# Designing an antibody Fv against a DUF721 domain-containing protein

The target is a DUF721 domain-containing protein from an unclassified member of the Parcubacteria group, or possibly one domain of that protein. Its modelled binding site spans helix, strands and loops, and mixes charged and nonpolar side chains.

Target sequence: MLRSLTPDLNRLIRRLNLFEKIEERRVLKKTEAVLAELAGADRISSLKVRPLSCKKGVLLIWCEDSSTAHYLKSNEGRIKNAARVERVRYIS

Starting antibody Fv: VH: EVQLVESGGGLIQPGGSLRLSCVVSGFTVSRYFMSWIRQAPGKGLEWVSVIRSGDRTDYADSVKGRFTISRDSSQNTLYLQMNSLRAEDTAVYYCARKYFNKIAWGQGTLVTVSS VL: DIQMTQSPSPLSASVGDRVTITCQASQDIVFYLNWYQQKPGKAPKLLIHDADTLEAGVPSRFSGSGSGTDFTFTISSLQPEDIATYYCQQSLSIRVTFGGGTKVEIK

Modelled complex:
């Protein structure tokens, strides 16, 4: 019966979603730490950047302007290594 | 050590003007996003204005067109010019530095707008 | 603007009680939420940043949790010195906004 299978499927989906949320939080926290290091080393304003999400291995970072996005892209290797992600996308 | 010290508050009649100052030490005022946040007596905290990179500014709707945020790097000072003051502008005004997710606060200066 | 809805307000509890304050954002703010304590005549004091990270020197009876739109602040065992007003604040936007505050009183 579809009703009896739906609760089991929903429980599995909730467990998978919880795992993804925990992993996303880890990625965003690591990204924030790297961005703080980059701001301290070369730039003064960390408010120009905000890690927003990590879905399906894609780390999304908001940038206030294109010069900030270019700076982060030139340091993308450090971001990828620290957060252990394969792709980073920059939006404004 | 980071310090923010506000001054310039006082009693003013509606329609009047005041300029608040915030002298900062332990950091350079132009290198951080700086904000004014206010608290009416017995009420909650309300963001007023921010000045950020390139001296770009933003304001709460309640003060837009009447208040102007600015800063002077040579004196390491943040300002809030308040014009056309209203009774509802009565509050303690805090100078604040935003760095990532943290805010450093000054002690506040009281502005009272009453007839 | 991102509206922050905080409850309860006010709150009365006994010494030793677990106190829970909730904060709801009008949109997803990830985990970019701070909790402040404010005592009369004082500036707000940051207790927790990024939803769950305790500031240095803050007693371990204070904690925070949540992500997205729903956040919780807890005092595990209320002490007399915890009488204050508590505020949540979103820090996702440069236009920061605050919850309405929760005044915590001892019965």
């Amino acid at each position: 019966m579809l009703r009896s299978l739906t609760p089991d499927l929903n429980r599995l989906i909730r467990r998978l979603n919880l795992f993804e949320k925990i992993e996303e939080r880890r990625v965003l926290k690591k990204t924030e730490a790297v961005l703080a290091e980059l701001a301290g080393a070369d730039r003064i304003s960390s408010l120009k950047v905000r890690p927003l999400s990590c879905k399906k291995g894609v780390l999304l970072i908001w940038c206030e302007d294109s010069s900030t996005a270019h700076y982060l892209k030139s340091n993308e290797g450090r971001i990828k290594n620290a957060a252990r992600v394969e792709r980073v996308r920059y939006i404004s | 050590e980071v310090q923010l010290v506000e001054s310039g508050g006082g009693l003013i009649q509606p329609g009047g003007s005041l300029r608040l100052s915030c002298v900062v030490s332990g950091f350079t005022v132009s290198r951080y996003f700086m904000s004014w946040i206010r608290q009416a007596p017995g009420k909650g905290l309300e963001w007023v204005s921010v000045i950020r990179s390139g001296d770009r500014t933003d304001y709460a709707d309640s003060v837009k067109g009447r208040f102007t945020i600015s800063r002077d790097s040579s004196q390491n000072t943040l300002y809030l010019q308040m014009n056309s003051l209203r009774a509802e502008d009565t509050a303690v005004y805090y100078c604040a530095r935003k760095y990532f997710n943290k805010i450093a606060w000054g002690q506040g200066t009281l502005v009272t707008v009453s007839s | 603007d991102i509206q922050m809805t905080q409850s309860p307000s006010p709150l009365s509890a006994s010494v030793g009680d677990r106190v829970t304050i909730t904060c709801q954002a009008s949109q997803d703010i990830v985990f970019y939420l701070n909790w402040y304590q404010q005592k009369p005549g004082k500036a707000p004091k940051l207790l927790i940043h990024d939803a769950d990270t305790l500031e240095a020197g803050v007693p371990s009876r204070f904690s925070g949790s949540g992500s997205g739109t729903d956040f919780t602040f807890t005092i595990s065992s209320l002490q007399p010195e915890d009488i204050a007003t508590y505020y949540c604040q979103q820090s996702l936007s440069i236009r920061v906004t605050f919850g309405g505050g929760t005044k915590v009183e001892i019965k």

Binder residues are marked HC for heavy chain or LC for light chain, and numbering runs sequentially along each chain rather than following an antibody scheme. Every structure and binding outcome here is computed, and none comes from an experiment.

Each design is built on and compared with the best one so far, called the working design. At first this is the starting Fv, which cannot be placed reliably on the target.

## 1. HC R56F

Is HC R56F worth making? Probably not, as binding is predicted to fall. The replacement trades a positive side chain in CDR-H2 for an aromatic ring that cannot form salt bridges. Neither version has a dependable pose, so contacts cannot explain the loss. The arginine stays.

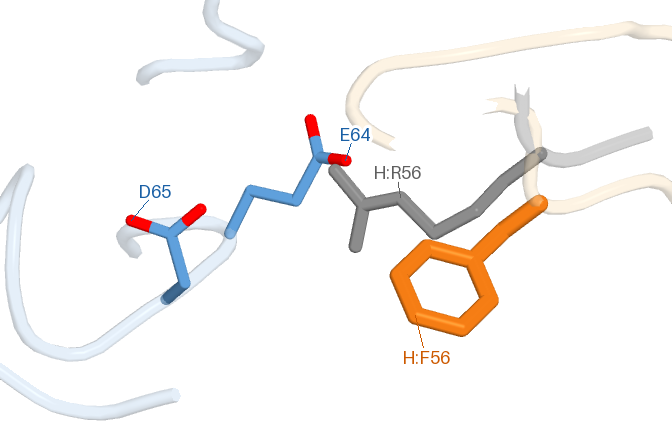
HC R56F is shown near target E64 and D65, with the old side chain gray, the new one orange and target residues blue. Each close-up shows one of several predicted models, with close polar atoms joined by dashes; the text follows the consensus of the predictions, so the two can differ.

## 2. HC F33K

Before HC F33K goes on the order sheet, does it hurt binding? Yes, predicted binding suffers. A flexible, charged lysine replaces a flat ring in CDR-H1, but the complex remains too uncertain to show why that matters. The replacement is dropped.

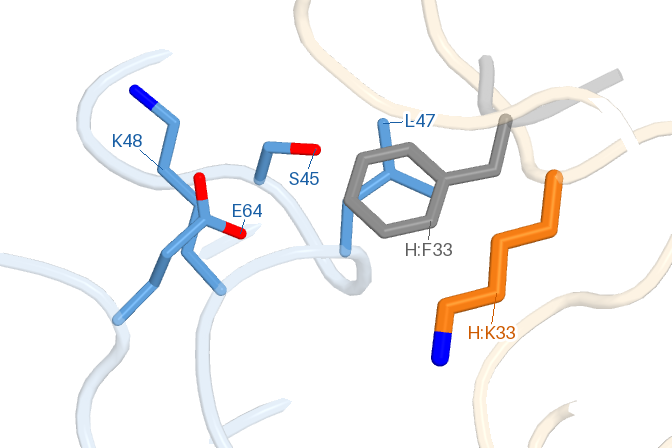
HC F33K appears with target S45, L47, K48 and E64.

## 3. HC N101A and LC D52E

Is binding diminished with HC N101A and LC D52E together? Yes, it is predicted to be. The first removes an amide from CDR-H3, and the second lengthens an acidic side chain in CDR-L2. No reliable contacts emerge, and neither replacement can be blamed alone. Both are discarded.

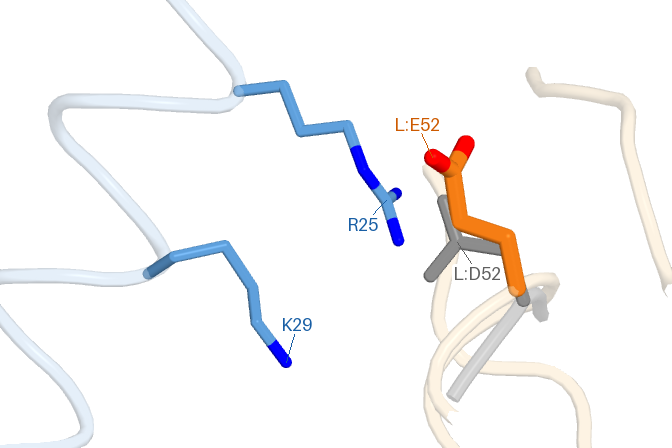
LC D52E is shown beside target R25 and K29.

## 4. HC R31I and HC R52H

How do HC R31I and HC R52H alter the interaction? The modelled interaction weakens. CDR-H1 and CDR-H2 each give up an arginine, reducing their positive charge and reach. Without a trustworthy pose the cause stays open, and the working design keeps both arginines.

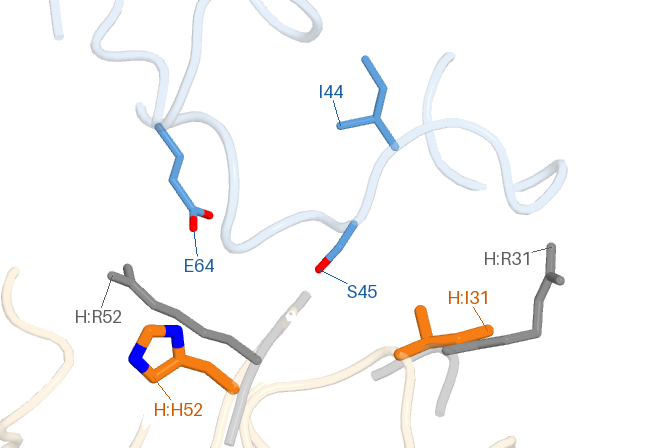
HC R31I and HC R52H appear with target I44, S45 and E64.

## 5. LC D52N

Would LC D52N be worthwhile? Not for binding, where little change is expected. Asparagine keeps the approximate shape of aspartate but lacks its charge. Since neither version settles convincingly on the target, the tie says little about that charge in a formed interface. The aspartate remains.

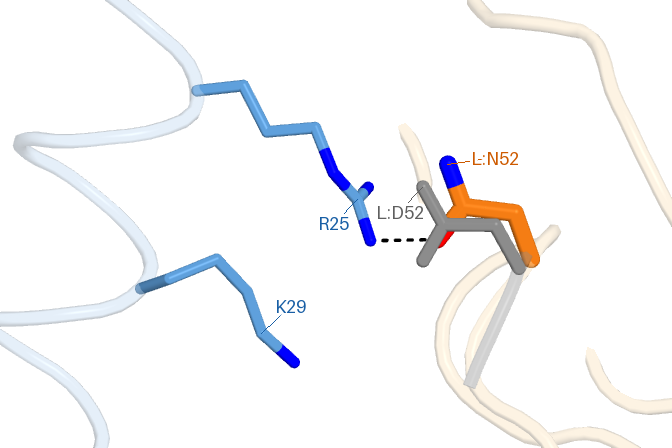
LC D52N is drawn with target R25 and K29.

## 6. LC F31W

Would ordering the Fv with LC F31W cost any binding? Yes, binding is expected to suffer. This CDR-L1 position stays aromatic but becomes bulkier. The placement is too doubtful to tell whether crowding is responsible, and the phenylalanine is retained.

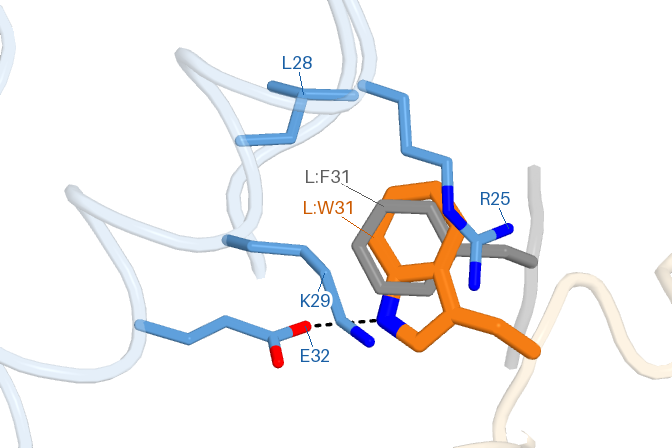
LC F31W appears among target R25, L28, K29 and E32.

## 7. HC S53T and LC Y32F

Does the design with HC S53T and LC Y32F bind less well? Yes, according to the prediction. CDR-H2 gains a methyl group, while CDR-L1 loses a hydroxyl capable of hydrogen bonding. Their effects cannot be separated, and there is no firm pose to interpret. Neither is kept.

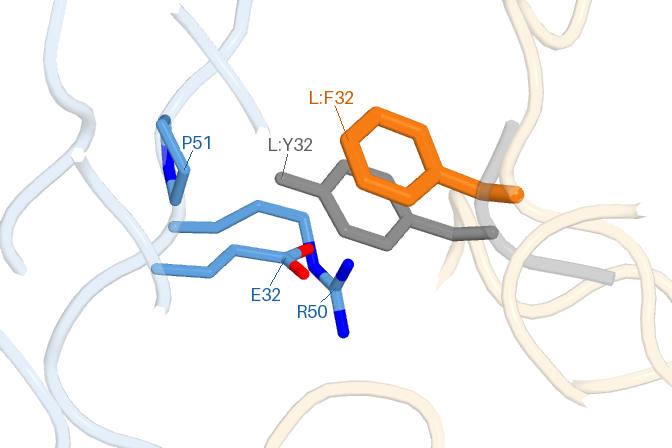
LC Y32F is shown with target E32, R50 and P51.

## 8. HC Y32W

What does HC Y32W do to the interaction? It is predicted to enhance it. With tyrosine at this CDR-H1 position the Fv has no reliable placement, whereas with tryptophan it takes up a defined pose.

The new ring only grazes target S45, which hardly explains the gain. The larger side chain may instead help shape its own loop. HC Y32W enters the working design.

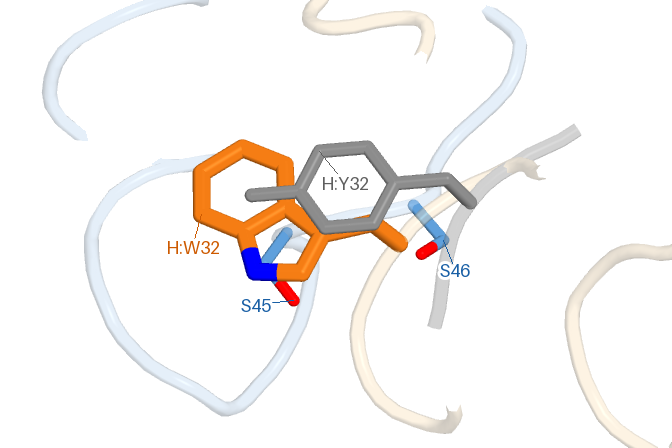
HC Y32W is drawn beside target S45 and S46.

## 9. LC D52T

Is LC D52T worth adding? Probably not, since a large fall in binding is predicted. In the working design, this CDR-L2 aspartate forms salt bridges with R25 and K29 on the target helix. With threonine, the whole pose becomes uncertain.

Losing those bridges is a plausible cause. LC D52N also removes the charge and makes little difference, but it does so in an Fv with no settled interface to lose. Threonine's branched shape may matter too. The aspartate stays.

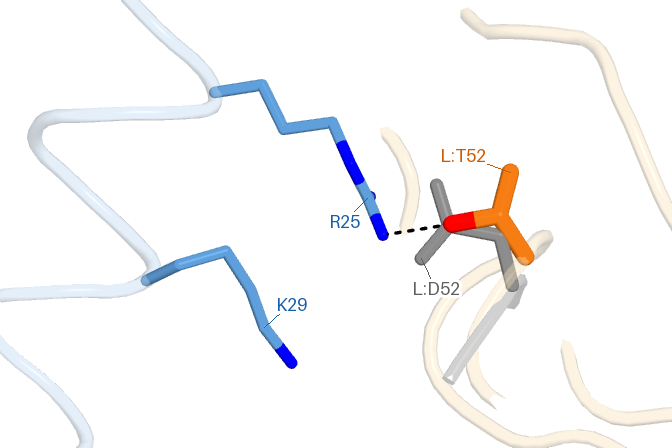
LC D52T appears with target R25 and K29.

## 10. HC F33L and LC Y32K

Before HC F33L and LC Y32K are ordered together, do they harm binding? Yes, predicted binding suffers badly. HC F33 in CDR-H1 rests against target S46, L47 and K48. LC Y32 in CDR-L1 lies against target R50 and P51 and hydrogen bonds to that proline's backbone.

With both rings gone, the Fv has no dependable placement. Leucine offers less flat surface, and lysine could be repelled by target R50, though the share of each is unknown. Both replacements are rejected.

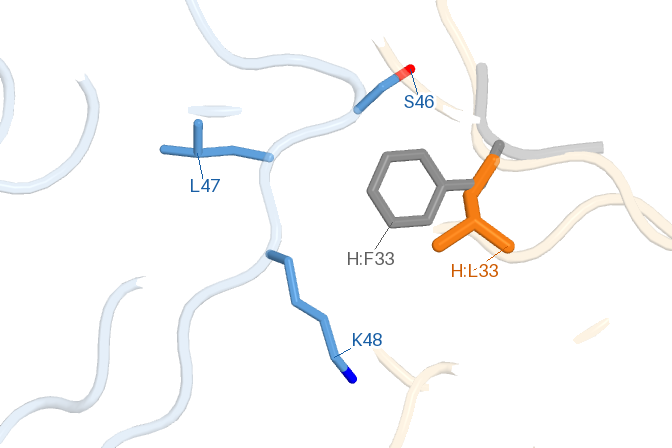
HC F33L, laid onto the earlier design's pose, is shown with target S46, L47 and K48.

## 11. LC I94F

Is binding diminished by LC I94F? No, it is predicted to stay about the same. The isoleucine in CDR-L3 only brushes target K48, while the phenylalanine packs against target W62. Elsewhere, HC R31 loses its packing with target D42, so gain and loss may cancel. The working design keeps isoleucine.

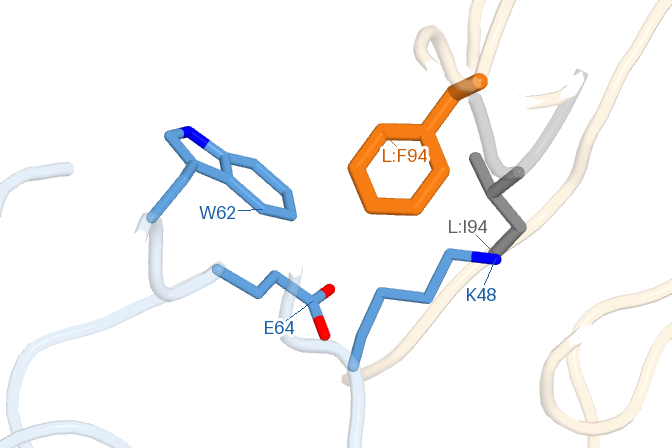
LC I94F is drawn with target K48, W62 and E64.

## 12. HC F100I and LC D50G

How does the interaction respond to HC F100I with LC D50G? It is computed to weaken. HC F100 in CDR-H3 sits against E32 and L35 of the target helix. LC D50 in CDR-L2 shares a backbone hydrogen bond with target K29, but lies close to the like charge of target E32.

After the replacements, the pose is no longer reliable. Any relief from repulsion may be outweighed by the missing ring or a floppier glycine loop. Neither is carried forward.

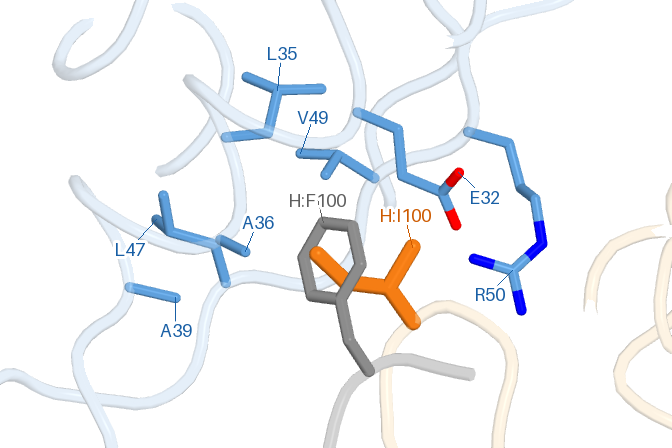
HC F100I appears with target residues including E32, L35, A36 and R50.

## 13. HC F33R and HC K98E

Are HC F33R and HC K98E worth making together? Probably yes, as a large gain in binding is predicted. HC K98 in CDR-H3 holds a positive charge near target K48 and R50. Glutamate replaces that likely repulsion with a salt bridge to target K48.

In CDR-H1, HC R33 keeps the phenylalanine's packing with target S46 and K48, though not L47. It adds a hydrogen bond to the backbone of target S46 and a salt bridge to target E64, while itself lying near the positive target K48.

Elsewhere, HC F100 reaches target A36, LC I94 meets target W62, and LC S93 gains a backbone hydrogen bond with target K48. HC R31 loses its packing with target D42, and HC R56 its bridge to target E64.

Better charge matching probably explains the gain, but neither replacement can take sole credit. HC F33K fares worse in the starting Fv, so positive charge alone seems insufficient there; arginine's geometry or the accompanying changes may be needed. Both replacements join the working design.

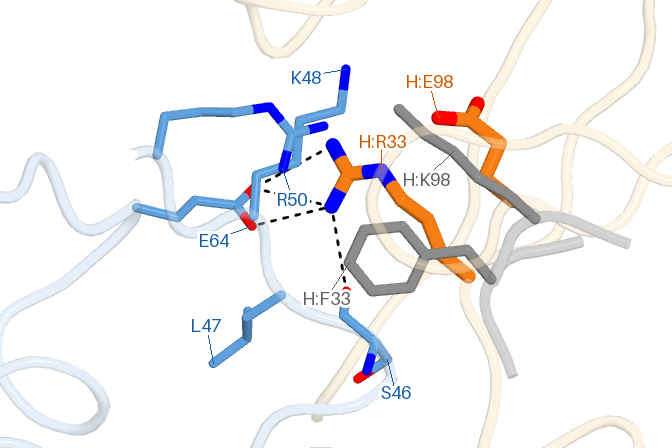
HC F33R and HC K98E are shown with target S46, L47, K48, R50 and E64.

## 14. HC G54N

If HC G54N goes on the order sheet, does binding suffer? Yes, it is predicted to drop. Neither glycine nor asparagine at this CDR-H2 position touches the target consistently, but other contacts shift. HC R31 gains packing with target R43, while the salt bridges from HC R56 to target D65 and from HC E98 to target K48 disappear. So does the backbone hydrogen bond between LC S93 and target K48.

Glycine may permit a loop shape that supports the wider interface. It is retained.

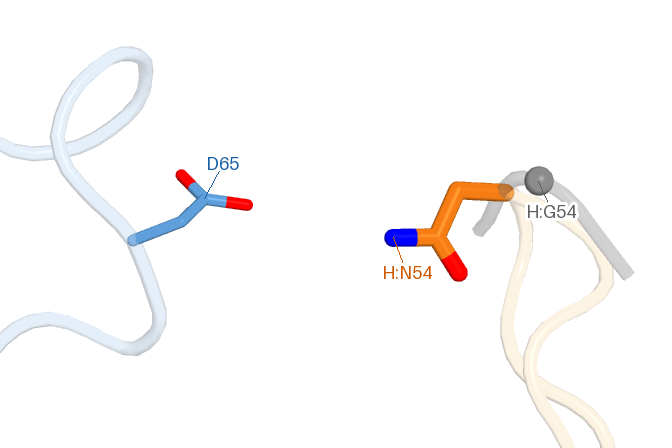
HC G54N is shown with target D65, with the old binder laid onto the new pose.

## 15. HC N101V

Is binding reduced with HC N101V? No, it is predicted to improve. The asparagine in CDR-H3 hydrogen bonds to target E32, whereas valine makes only glancing contact with target E32 and R50.

These contacts do not explain the gain. Branched valine might steady the loop beside HC F100 in a way that alanine would not, although HC N101A is tried only alongside another replacement. HC N101V is kept.

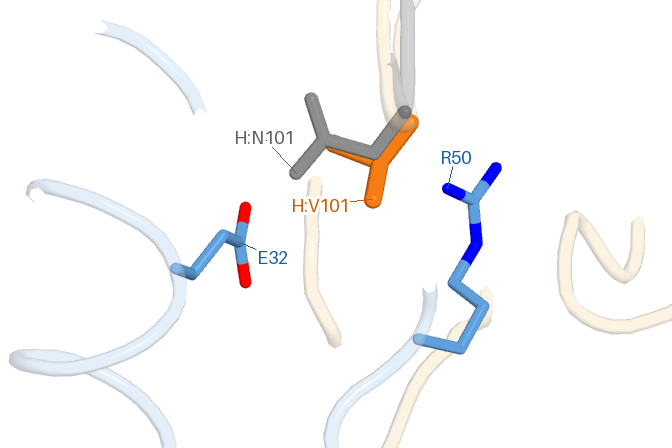
HC N101V is drawn with target E32 and R50.

## What this target wants from a binder

The best design carries HC Y32W, HC F33R, HC K98E and HC N101V. It has a confidently modelled interface and is predicted to bind far better than the starting Fv.

Final sequence: VH: EVQLVESGGGLIQPGGSLRLSCVVSGFTVSRWRMSWIRQAPGKGLEWVSVIRSGDRTDYADSVKGRFTISRDSSQNTLYLQMNSLRAEDTAVYYCAREYFVKIAWGQGTLVTVSS VL: DIQMTQSPSPLSASVGDRVTITCQASQDIVFYLNWYQQKPGKAPKLLIHDADTLEAGVPSRFSGSGSGTDFTFTISSLQPEDIATYYCQQSLSIRVTFGGGTKVEIK

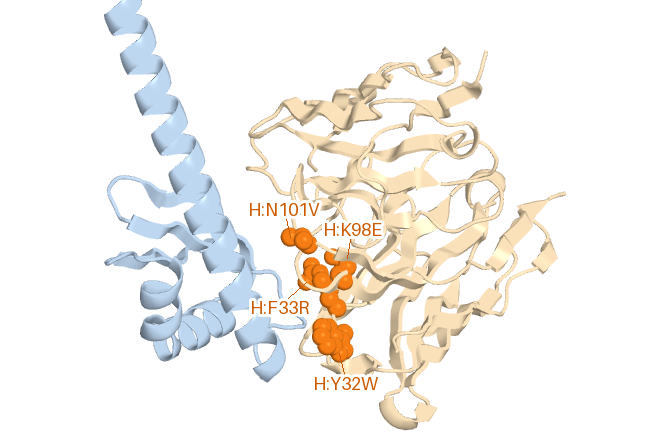
The whole final complex shows the target in pale blue and the binder in pale orange, with side chains that differ from the start as orange spheres.

The predictions favor charges matched to each patch of the site. Acidic LC D52 pairs with target R25 and K29, and HC E98 with target K48. Arginines face the acidic loop residues: HC R33 and HC R52 pair with target E64, HC R56 with target D65, and HC R31 with target D42.

They also favor aromatic packing, with HC F100 against target E32, L35 and A36, LC F31 against target R25, L28 and K29, and LC Y32 against target R50 and P51. At LC 94, either isoleucine or phenylalanine can reach target W62. Tryptophan at HC 32, glycine at HC 54 and valine at HC 101 are preferred despite limited or absent direct contact, perhaps for loop shape.

The predictions argue against threonine at LC 52, tryptophan at LC 31, lysine at HC 33, asparagine at HC 54 and phenylalanine at HC 56. With less certainty, because the evidence comes from paired replacements, they also discourage removing the rings at HC 100 and LC 32, or leaving a lysine at HC 98 facing target K48 and R50.